Nanobody substitutions against a Nocardioides single-stranded DNA-binding protein

A tryptophan on a beta strand was the most distinctive residue of the site, set among arginines, a phenylalanine and several aliphatic side chains. The target was a single-stranded DNA-binding protein from Nocardioides, possibly just one domain of it, and the binder was a nanobody. All structures and binding effects described here were inferred by computation, and none was measured.

Target sequence: MRNEVVVEGTLARDPVERVLGSGEELWQLQVMVPRVSGPGADWIECSVREGRLRRTVARWSEGDLVRIEGHLRRRFFRTAGATRSVLEVNASAGRLVRRRADA

Starting nanobody: EVQLLESGGGLVQPGGSLRLSCAASGRTSFIYIMAWFRQAPGKERELVSEISSAGITNYADSVKGRFTISRDNSKNTLYLQMNSLKPEDTAVYYCNALVSVPRGAKDYWGQGTLVTVSS

Structure prediction before any mutation:
């Protein structure tokens, strides 16, 4: 069984810390990946739960070029009786490839 | 926190088209999904279509092939192109955003825009 993904792109926003109802701490990233064909980019959600990696991503900023490795997972939500879901990358590794240039 | 403003509803003949828009404003940290729901008189509110920040879409069976949802992540704007409209599409259409919050996720709703399809 294999579920492995590598995403490289620019952060659409600063990483955001969340504390779930369970008390679990995580950081959320939106990695903007240009489409191979056609205009625009996909914004890929990544969640960072591992403590060392959380401290690493906490220093990143919007516009930084980053590389995230992990696996895909589906999260489920309910709204007005409808079941909804999103795919996200559950990160196991990550690094800063290049900082955004200062304006 | 998040404010949603719909536009584009109105009266249209069967077979006609309308384009709905929804602008999201206010400080938002992470919008997982934007969607259109609708509610006809005497019926429960139902999901019409949704789109994630990664561009993954879902449609109710009743609108597949006729409606197209799209999203501009940089503008936080949601669109619904409605073609080949039928009288049964008559409803109040609501913009919805599923937003990350500290203890999970929260739904935000617009005020609704009325779509009437009649001859």
């Amino acid at each position: 069984m294999r579920n492995e993904v590598v995403v490289e792109g620019t952060l659409a926003r600063d990483p955001v810390e969340r504390v779930l109802g369970s008390g679990e701490e995580l950081w959320q990233l939106q990695v903007m990946v240009p489409r191979v064909s056609g205009p625009g980019a996909d914004w890929i959600e990544c969640s960072v739960r591992e403590g060392r990696l959380r401290r690493t991503v906490a220093r990143w900023s919007e516009g930084d070029l980053v590389r995230i490795e992990g696996h895909l997972r589906r999260r489920f939500f309910r709204t007005a009786g409808a079941t909804r879901s999103v795919l996200e990358v559950n990160a196991s590794a990550g690094r800063l490839v290049r900082r955004r240039a200062d304006a | 926190e998040v404010q949603l403003l719909e536009s584009g509803g109105g009266l249209v003949q069967p077979g006609g088209s309308l384009r709905l828009s929804c602008a999201a404003s206010g400080r938002t940290s992470f919008i997982y999904i934007m969607a259109w729901f609708r509610q006809a008189p005497g019926k429960e509110r139902e999901l019409v279509s949704e789109i994630s920040s990664a561009g993954i879409t879902n449609y109710a069976d009743s609108v597949k092939g006729r409606f197209t949802i799209s999203r501009d992540n940089s503008k936080n704007t949601l669109y619904l192109q409605m073609n080949s409209l039928k009288p049964e599409d008559t409803a109040v259409y609501y913009c919805n955003a599923l937003v990350s919050v500290p203890r999970g996720a929260k739904d935000y709703w617009g005020q609704g825009t009325l779509v009437t399809v009649s001859s």

Numbering is sequential along each chain and follows no antibody scheme. In the starting model, the binder's CDR2 loop and framework N73 met that tryptophan, the target's W43. CDR1 stretched from the target's R13 and R18 to its R84 and V86, while CDR3 reached its R18, Q28, F77, T79 and R84. Each trial altered the best design so far, called the parent, and was compared with it.

Trial 1. A to Y at position 54, in CDR2, was predicted to diminish binding sharply. The alanine had only grazed the target's D42, W43 and I44, and the variant could not be placed reliably. Such slight contacts did not explain the loss, though the loop may depend on alanine's particular size and backbone preferences.

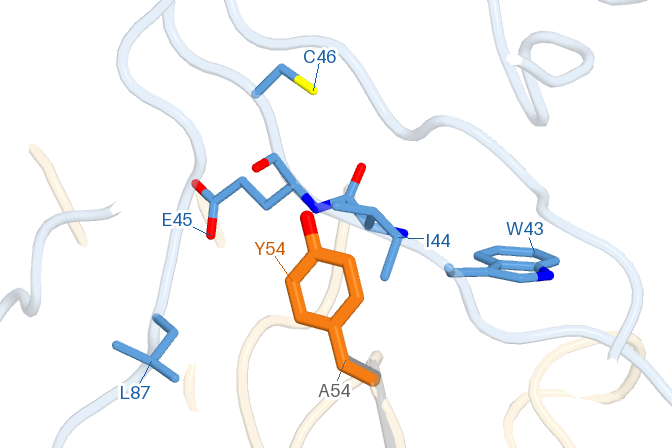
A to Y at position 54, overlaid on the parent's pose near the target's W43, I44 and E45, with the old side chain gray, the new one orange and target residues blue. The close-ups each come from a single predicted structure, whose polar contacts are dashed; some don't hold up in repeat predictions, and the text doesn't count them.

Trial 2. F to V at position 30, A to P at position 54 and D to T at position 107 were together predicted to impair binding severely. The binder's F30, in CDR1, had rested against the target's Q30 and E45, and its D107, in CDR3, had bonded to the target's T79 and R84. Removing a ring, constraining CDR2 or losing a charge could each have contributed, and no dependable pose emerged.

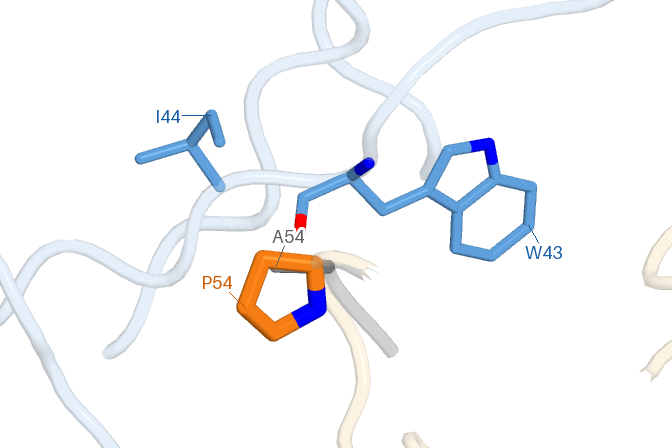
A to P at position 54, overlaid on the parent's pose beside the target's W43 and I44.

Trial 3. E to R at position 50, S to M at position 52 and S to I at position 53, all in CDR2, gave what was expected to be a much weaker binder. Its placement was uncertain. The glutamate had formed a salt bridge with the target's R84, which arginine would tend to repel. The binder's S52 had brushed the target's V86, and S53 had hydrogen-bonded to the target's W43 backbone. No single substitution could be blamed.

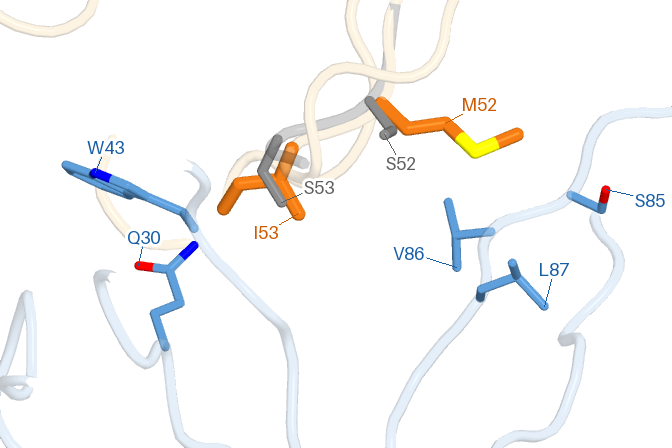
S to I at position 53 and S to M at position 52, overlaid on the parent's pose near the target's W43, V86 and L87.

Trial 4. A to G at position 54 was predicted to impair binding greatly. With the methyl group beside the target's W43 and I44 gone, the model settled on no trustworthy arrangement. Since shrinking the residue fared as poorly as enlarging it, crowding alone could not account for this position's sensitivity.

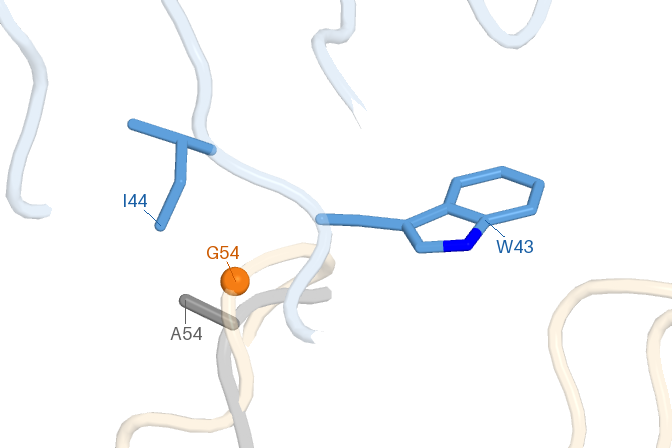
A to G at position 54, with the target's W43 and I44.

Trial 5. With Y to K at position 32, in CDR1, the nanobody was expected to be a far weaker binder. The tyrosine had hydrogen-bonded to the target's Q28 and R75 while lying against its E45 and F77. The variant's pose was unresolved, but a flexible, positive side chain probably could not replace a flat ring and hydroxyl beside an arginine.

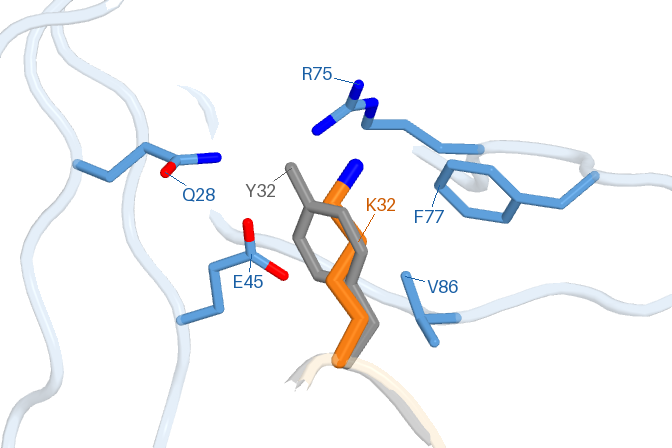
Y to K at position 32, overlaid on the parent's pose among the target's Q28, E45, R75 and F77.

Trial 6. P to G at position 102, in CDR3, was predicted to diminish binding markedly. Proline had made only glancing contact with the target's R18, V19 and L20, and the variant lacked a credible pose. Glycine may have loosened the loop while offering no side-chain interaction in return.

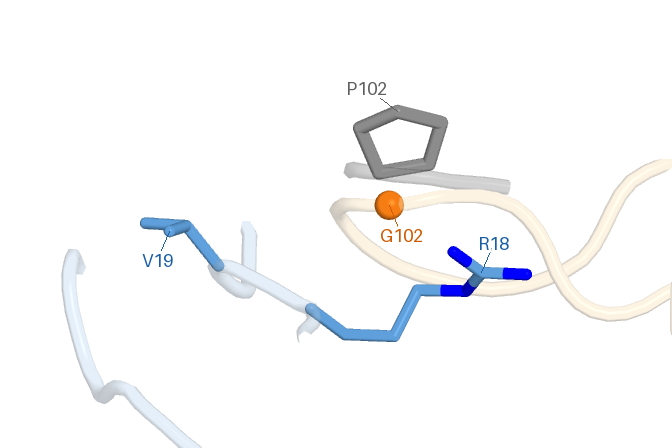
P to G at position 102, overlaid on the parent's pose near the target's R18 and V19.

Trial 7. L to I at position 98, in CDR3, was predicted to impair binding heavily. Leucine had leaned on the ring of the target's F77, whereas the isoleucine variant could not be positioned with confidence. These residues are equally large and similarly hydrophobic, so the exact shape of the side chain may have mattered.

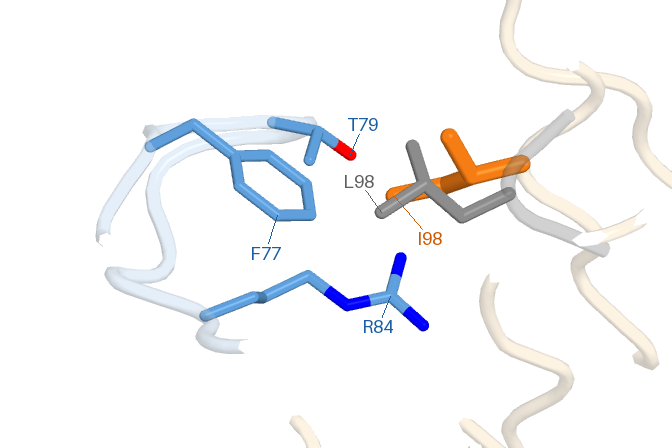
L to I at position 98, with the target's F77, T79 and R84.

Trial 8. A to T at position 54 yielded what was expected to be a much weaker binder. Threonine added a small branch and a hydroxyl where alanine had skimmed the target's D42, W43 and I44, and no reliable complex resulted. Alanine again appeared to be preferred, for reasons its contacts did not reveal.

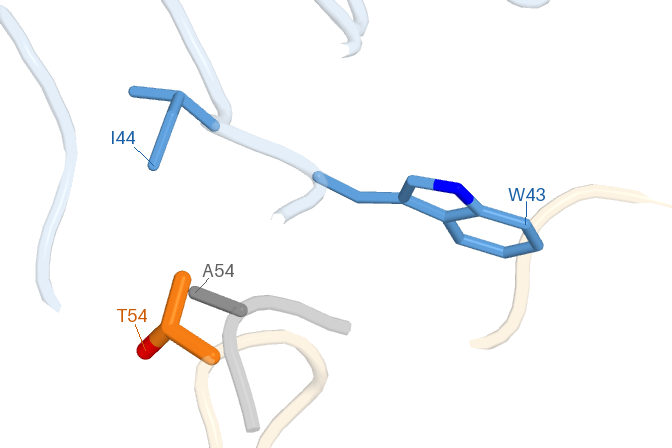
A to T at position 54, with the target's W43 and I44.

Trial 9. S to T at position 100, in CDR3, was predicted to diminish binding steeply. Serine had hydrogen-bonded to the target's R18 and Q28, and the variant's pose was doubtful. Threonine retains a hydroxyl, so its branching next to the backbone was the likelier difficulty.

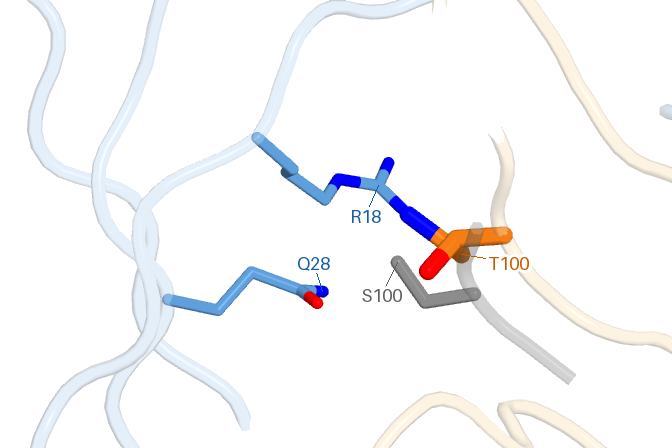
S to T at position 100, with the target's R18 and Q28.

Trial 10. V to F at position 101, in CDR3, was predicted to impair binding substantially. Valine had scarcely reached the target's R18. Aromatic rings can stack against arginine, but no convincing pose appeared here, and the slight original contact left the loss unexplained.

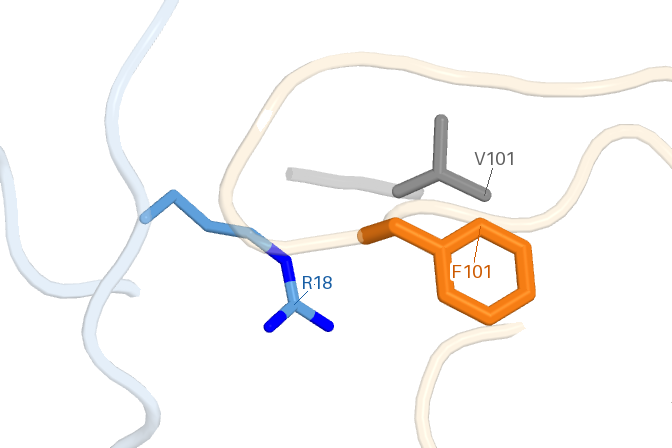
V to F at position 101, overlaid on the parent's pose beside the target's R18.

Trial 11. After L to E at position 98, the design was expected to be a far weaker binder. It had no secure placement. A carboxylate is a poor partner for the face of the target's F77, and together with the isoleucine result this suggested a need for both leucine's hydrophobicity and its shape.

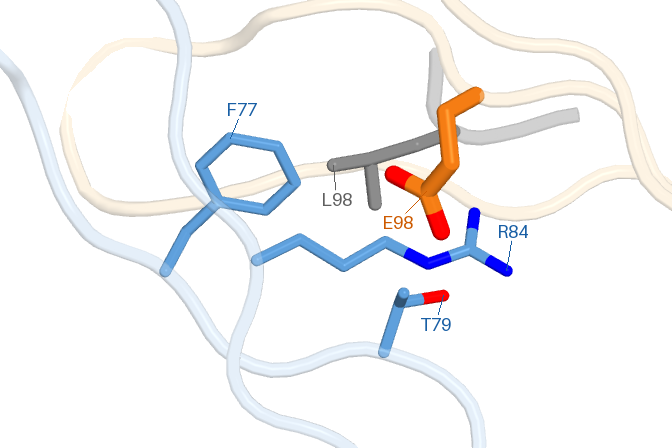
L to E at position 98, with the target's F77, T79 and R84.

Trial 12. F to S at position 30, A to S at position 54 and R to Y at position 103 were jointly predicted to diminish binding drastically. The binder gave up the ring that had met the target's Q30 and E45, and altered the sensitive CDR2 alanine. Its R103, in CDR3, had lightly touched the target's V19, L20 and G21. With three changes and an uncertain pose, the tyrosine's own effect could not be judged.

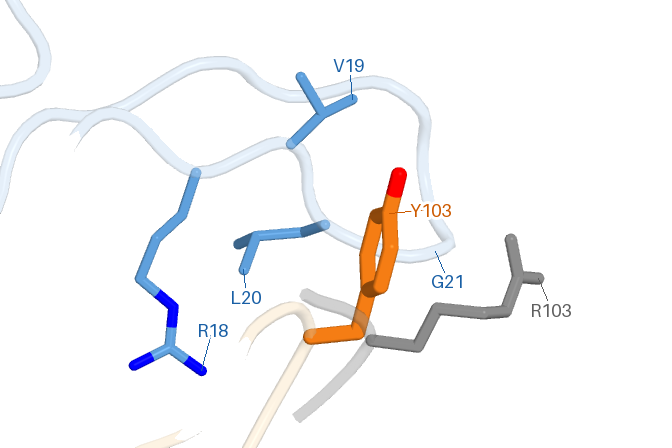
R to Y at position 103, with the target's R18, V19, L20 and G21.

Trial 13. S to L at position 53 was predicted to impair binding severely. Serine had hydrogen-bonded to the backbone of the target's W43, and the variant found no dependable pose. Leucine is bulkier and has no hydroxyl, so a small polar residue probably suited this close approach to the strand.

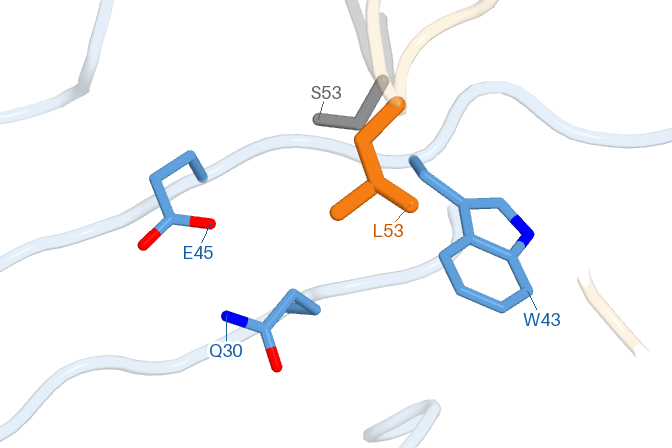
S to L at position 53, with the target's Q30, W43 and E45.

Trial 14. S to T at position 29, Y to R at position 32 and L to M at position 98 produced what was expected to be a weaker binder. The nanobody adopted a different pose. Position 29, in CDR1, lost its hydrogen bonds to the target's R13 and R18 and kept no steady contact. The binder's R32 bonded to the backbone of the target's A58, and its M98 lay against the target's R55, A58 and R59. Both residues that had met the target's F77 were replaced, which may have released the nanobody from its original site.

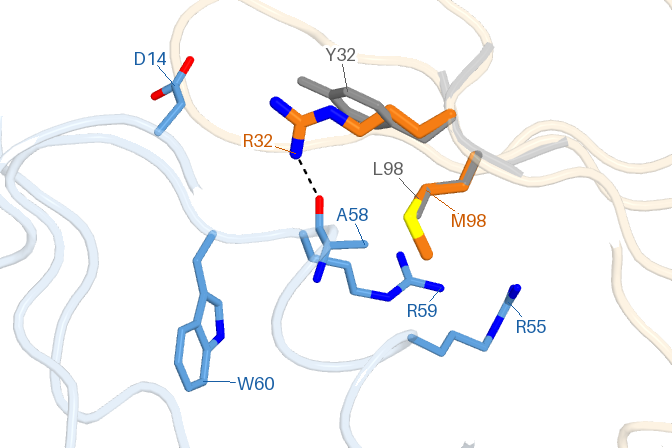
Y to R at position 32 and L to M at position 98, with the parent overlaid on the new pose near the target's R55, A58 and R59.

Trial 15. P to D at position 102 was predicted to boost binding. Where proline had merely brushed the target, aspartate hydrogen-bonded to the backbone of the target's V19. Elsewhere, the binder's F30 exchanged the target's E45 for V16 and L29, and the binder's S53 gained a hydrogen bond to that E45. Given the glycine result, the benefit probably came from what aspartate added, a hydrogen bond and a negative charge near the target's R18. This variant became the parent.

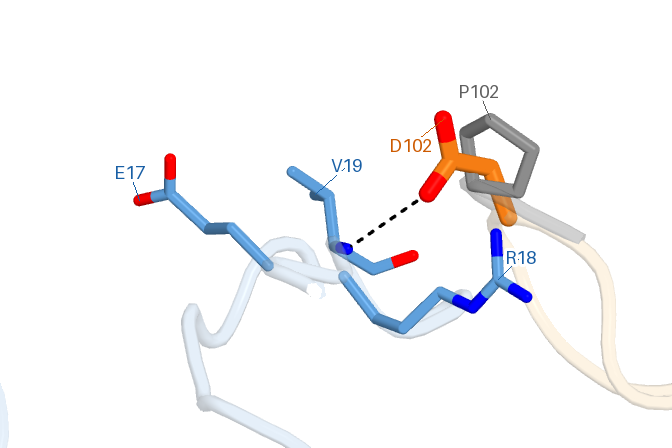
P to D at position 102, with the target's E17, R18 and V19.

Trial 16. T to Y at position 28, S to D at position 100 and R to Y at position 103 were together predicted to improve binding. The binder's D100 formed a salt bridge with the target's R18, replacing serine's hydrogen bonds to R18 and Q28. The binder's R103 had run alongside the target's V19, L20 and G21. The tyrosine replacing it nestled against the target's L20, L26, Q28 and R75 and hydrogen-bonded to its R49, R75 and E88, using both ring and hydroxyl.

The binder's Y28, in CDR1, made no lasting contact, while its F30 moved onto the target's W43 and its L98 also reached the target's R84. The contacts pointed to positions 100 and 103, although neither substitution was isolated. All three were carried into the new parent.

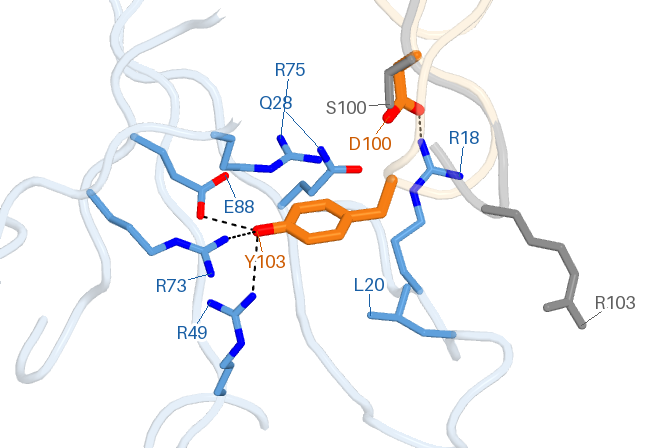
R to Y at position 103 and S to D at position 100, with the parent overlaid on the new pose near the target's R18, L20, R49, R75 and E88.

Trial 17. S to T at position 53, D to S at position 100 and Y to R at position 103 were predicted to diminish binding greatly. No reliable pose remained. The two reversions removed the carboxylate paired with the target's R18 and the ring beside its L20 and R75. An earlier parent had tolerated both restored residues, however, so threonine's branch near the target's W43 backbone may also have been costly.

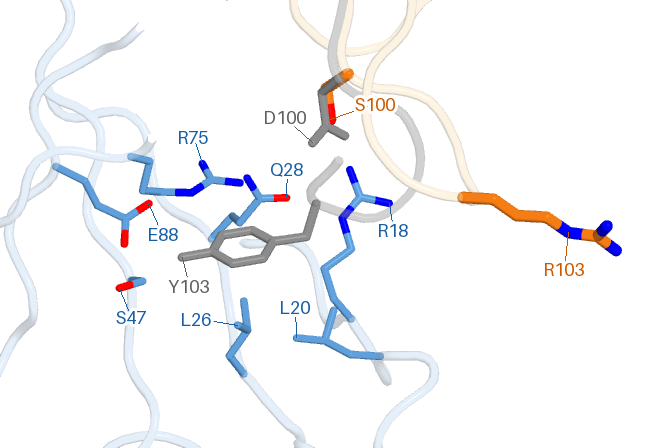
Y to R at position 103 and D to S at position 100, overlaid on the parent's pose near the target's R18, L20, R75 and E88.

Trial 18. A to N at position 54, Y to K at position 103 and D to N at position 107 left what was expected to be a far weaker binder. Its pose could not be established. Lysine would bring positive charge toward the target's R49 and R75, and asparagine at 107 could not keep the salt bridge to the target's R84. With the CDR2 alanine also replaced, the causes were inseparable.

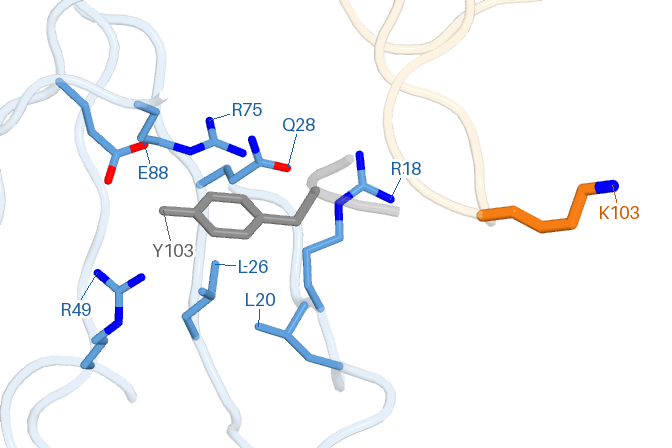
Y to K at position 103, overlaid on the parent's pose near the target's L20, R49, R75 and E88.

The best design overall came from trial 16 and differed from the start in carrying Y28, D100, D102 and Y103. It was expected to be a far stronger binder than the starting nanobody, although its modelled interface was only moderately confident.

Final nanobody: EVQLLESGGGLVQPGGSLRLSCAASGRYSFIYIMAWFRQAPGKERELVSEISSAGITNYADSVKGRFTISRDNSKNTLYLQMNSLKPEDTAVYYCNALVDVDYGAKDYWGQGTLVTVSS

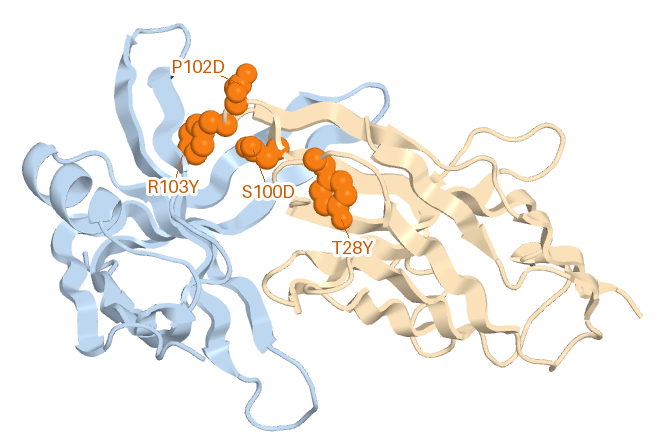
The final complex, with the target pale blue, the binder pale orange and the side chains that differ from the start as orange spheres.

The predictions favored a binder that met the target's arginines with carboxylates: D100 and D102 against R18, and E50 and D107 against R84. They favored tyrosines where hydrophobic surface adjoined polar groups, with the binder's Y32 beside the target's Q28, R75 and F77, and its Y103 between the target's L20, L26, R49, R75 and E88. Leucine at 98 suited the target's F77. Near the target's W43, the favored arrangement was phenylalanine at 30, a small hydrogen-bonding serine at 53 and alanine at 54. Support for positions 30, 50, 103 and 107, and for aspartate at 100, rested on contacts and combined substitutions alone.

The predictions argued against positive charge at 32, bulky hydrophobic residues at 53, phenylalanine at 101, glycine at 102 and replacing the alanine at 54. Even conservative changes, such as isoleucine at 98 or threonine at 100, were predicted to impair binding greatly, and a light contact was no assurance that a position was free to vary.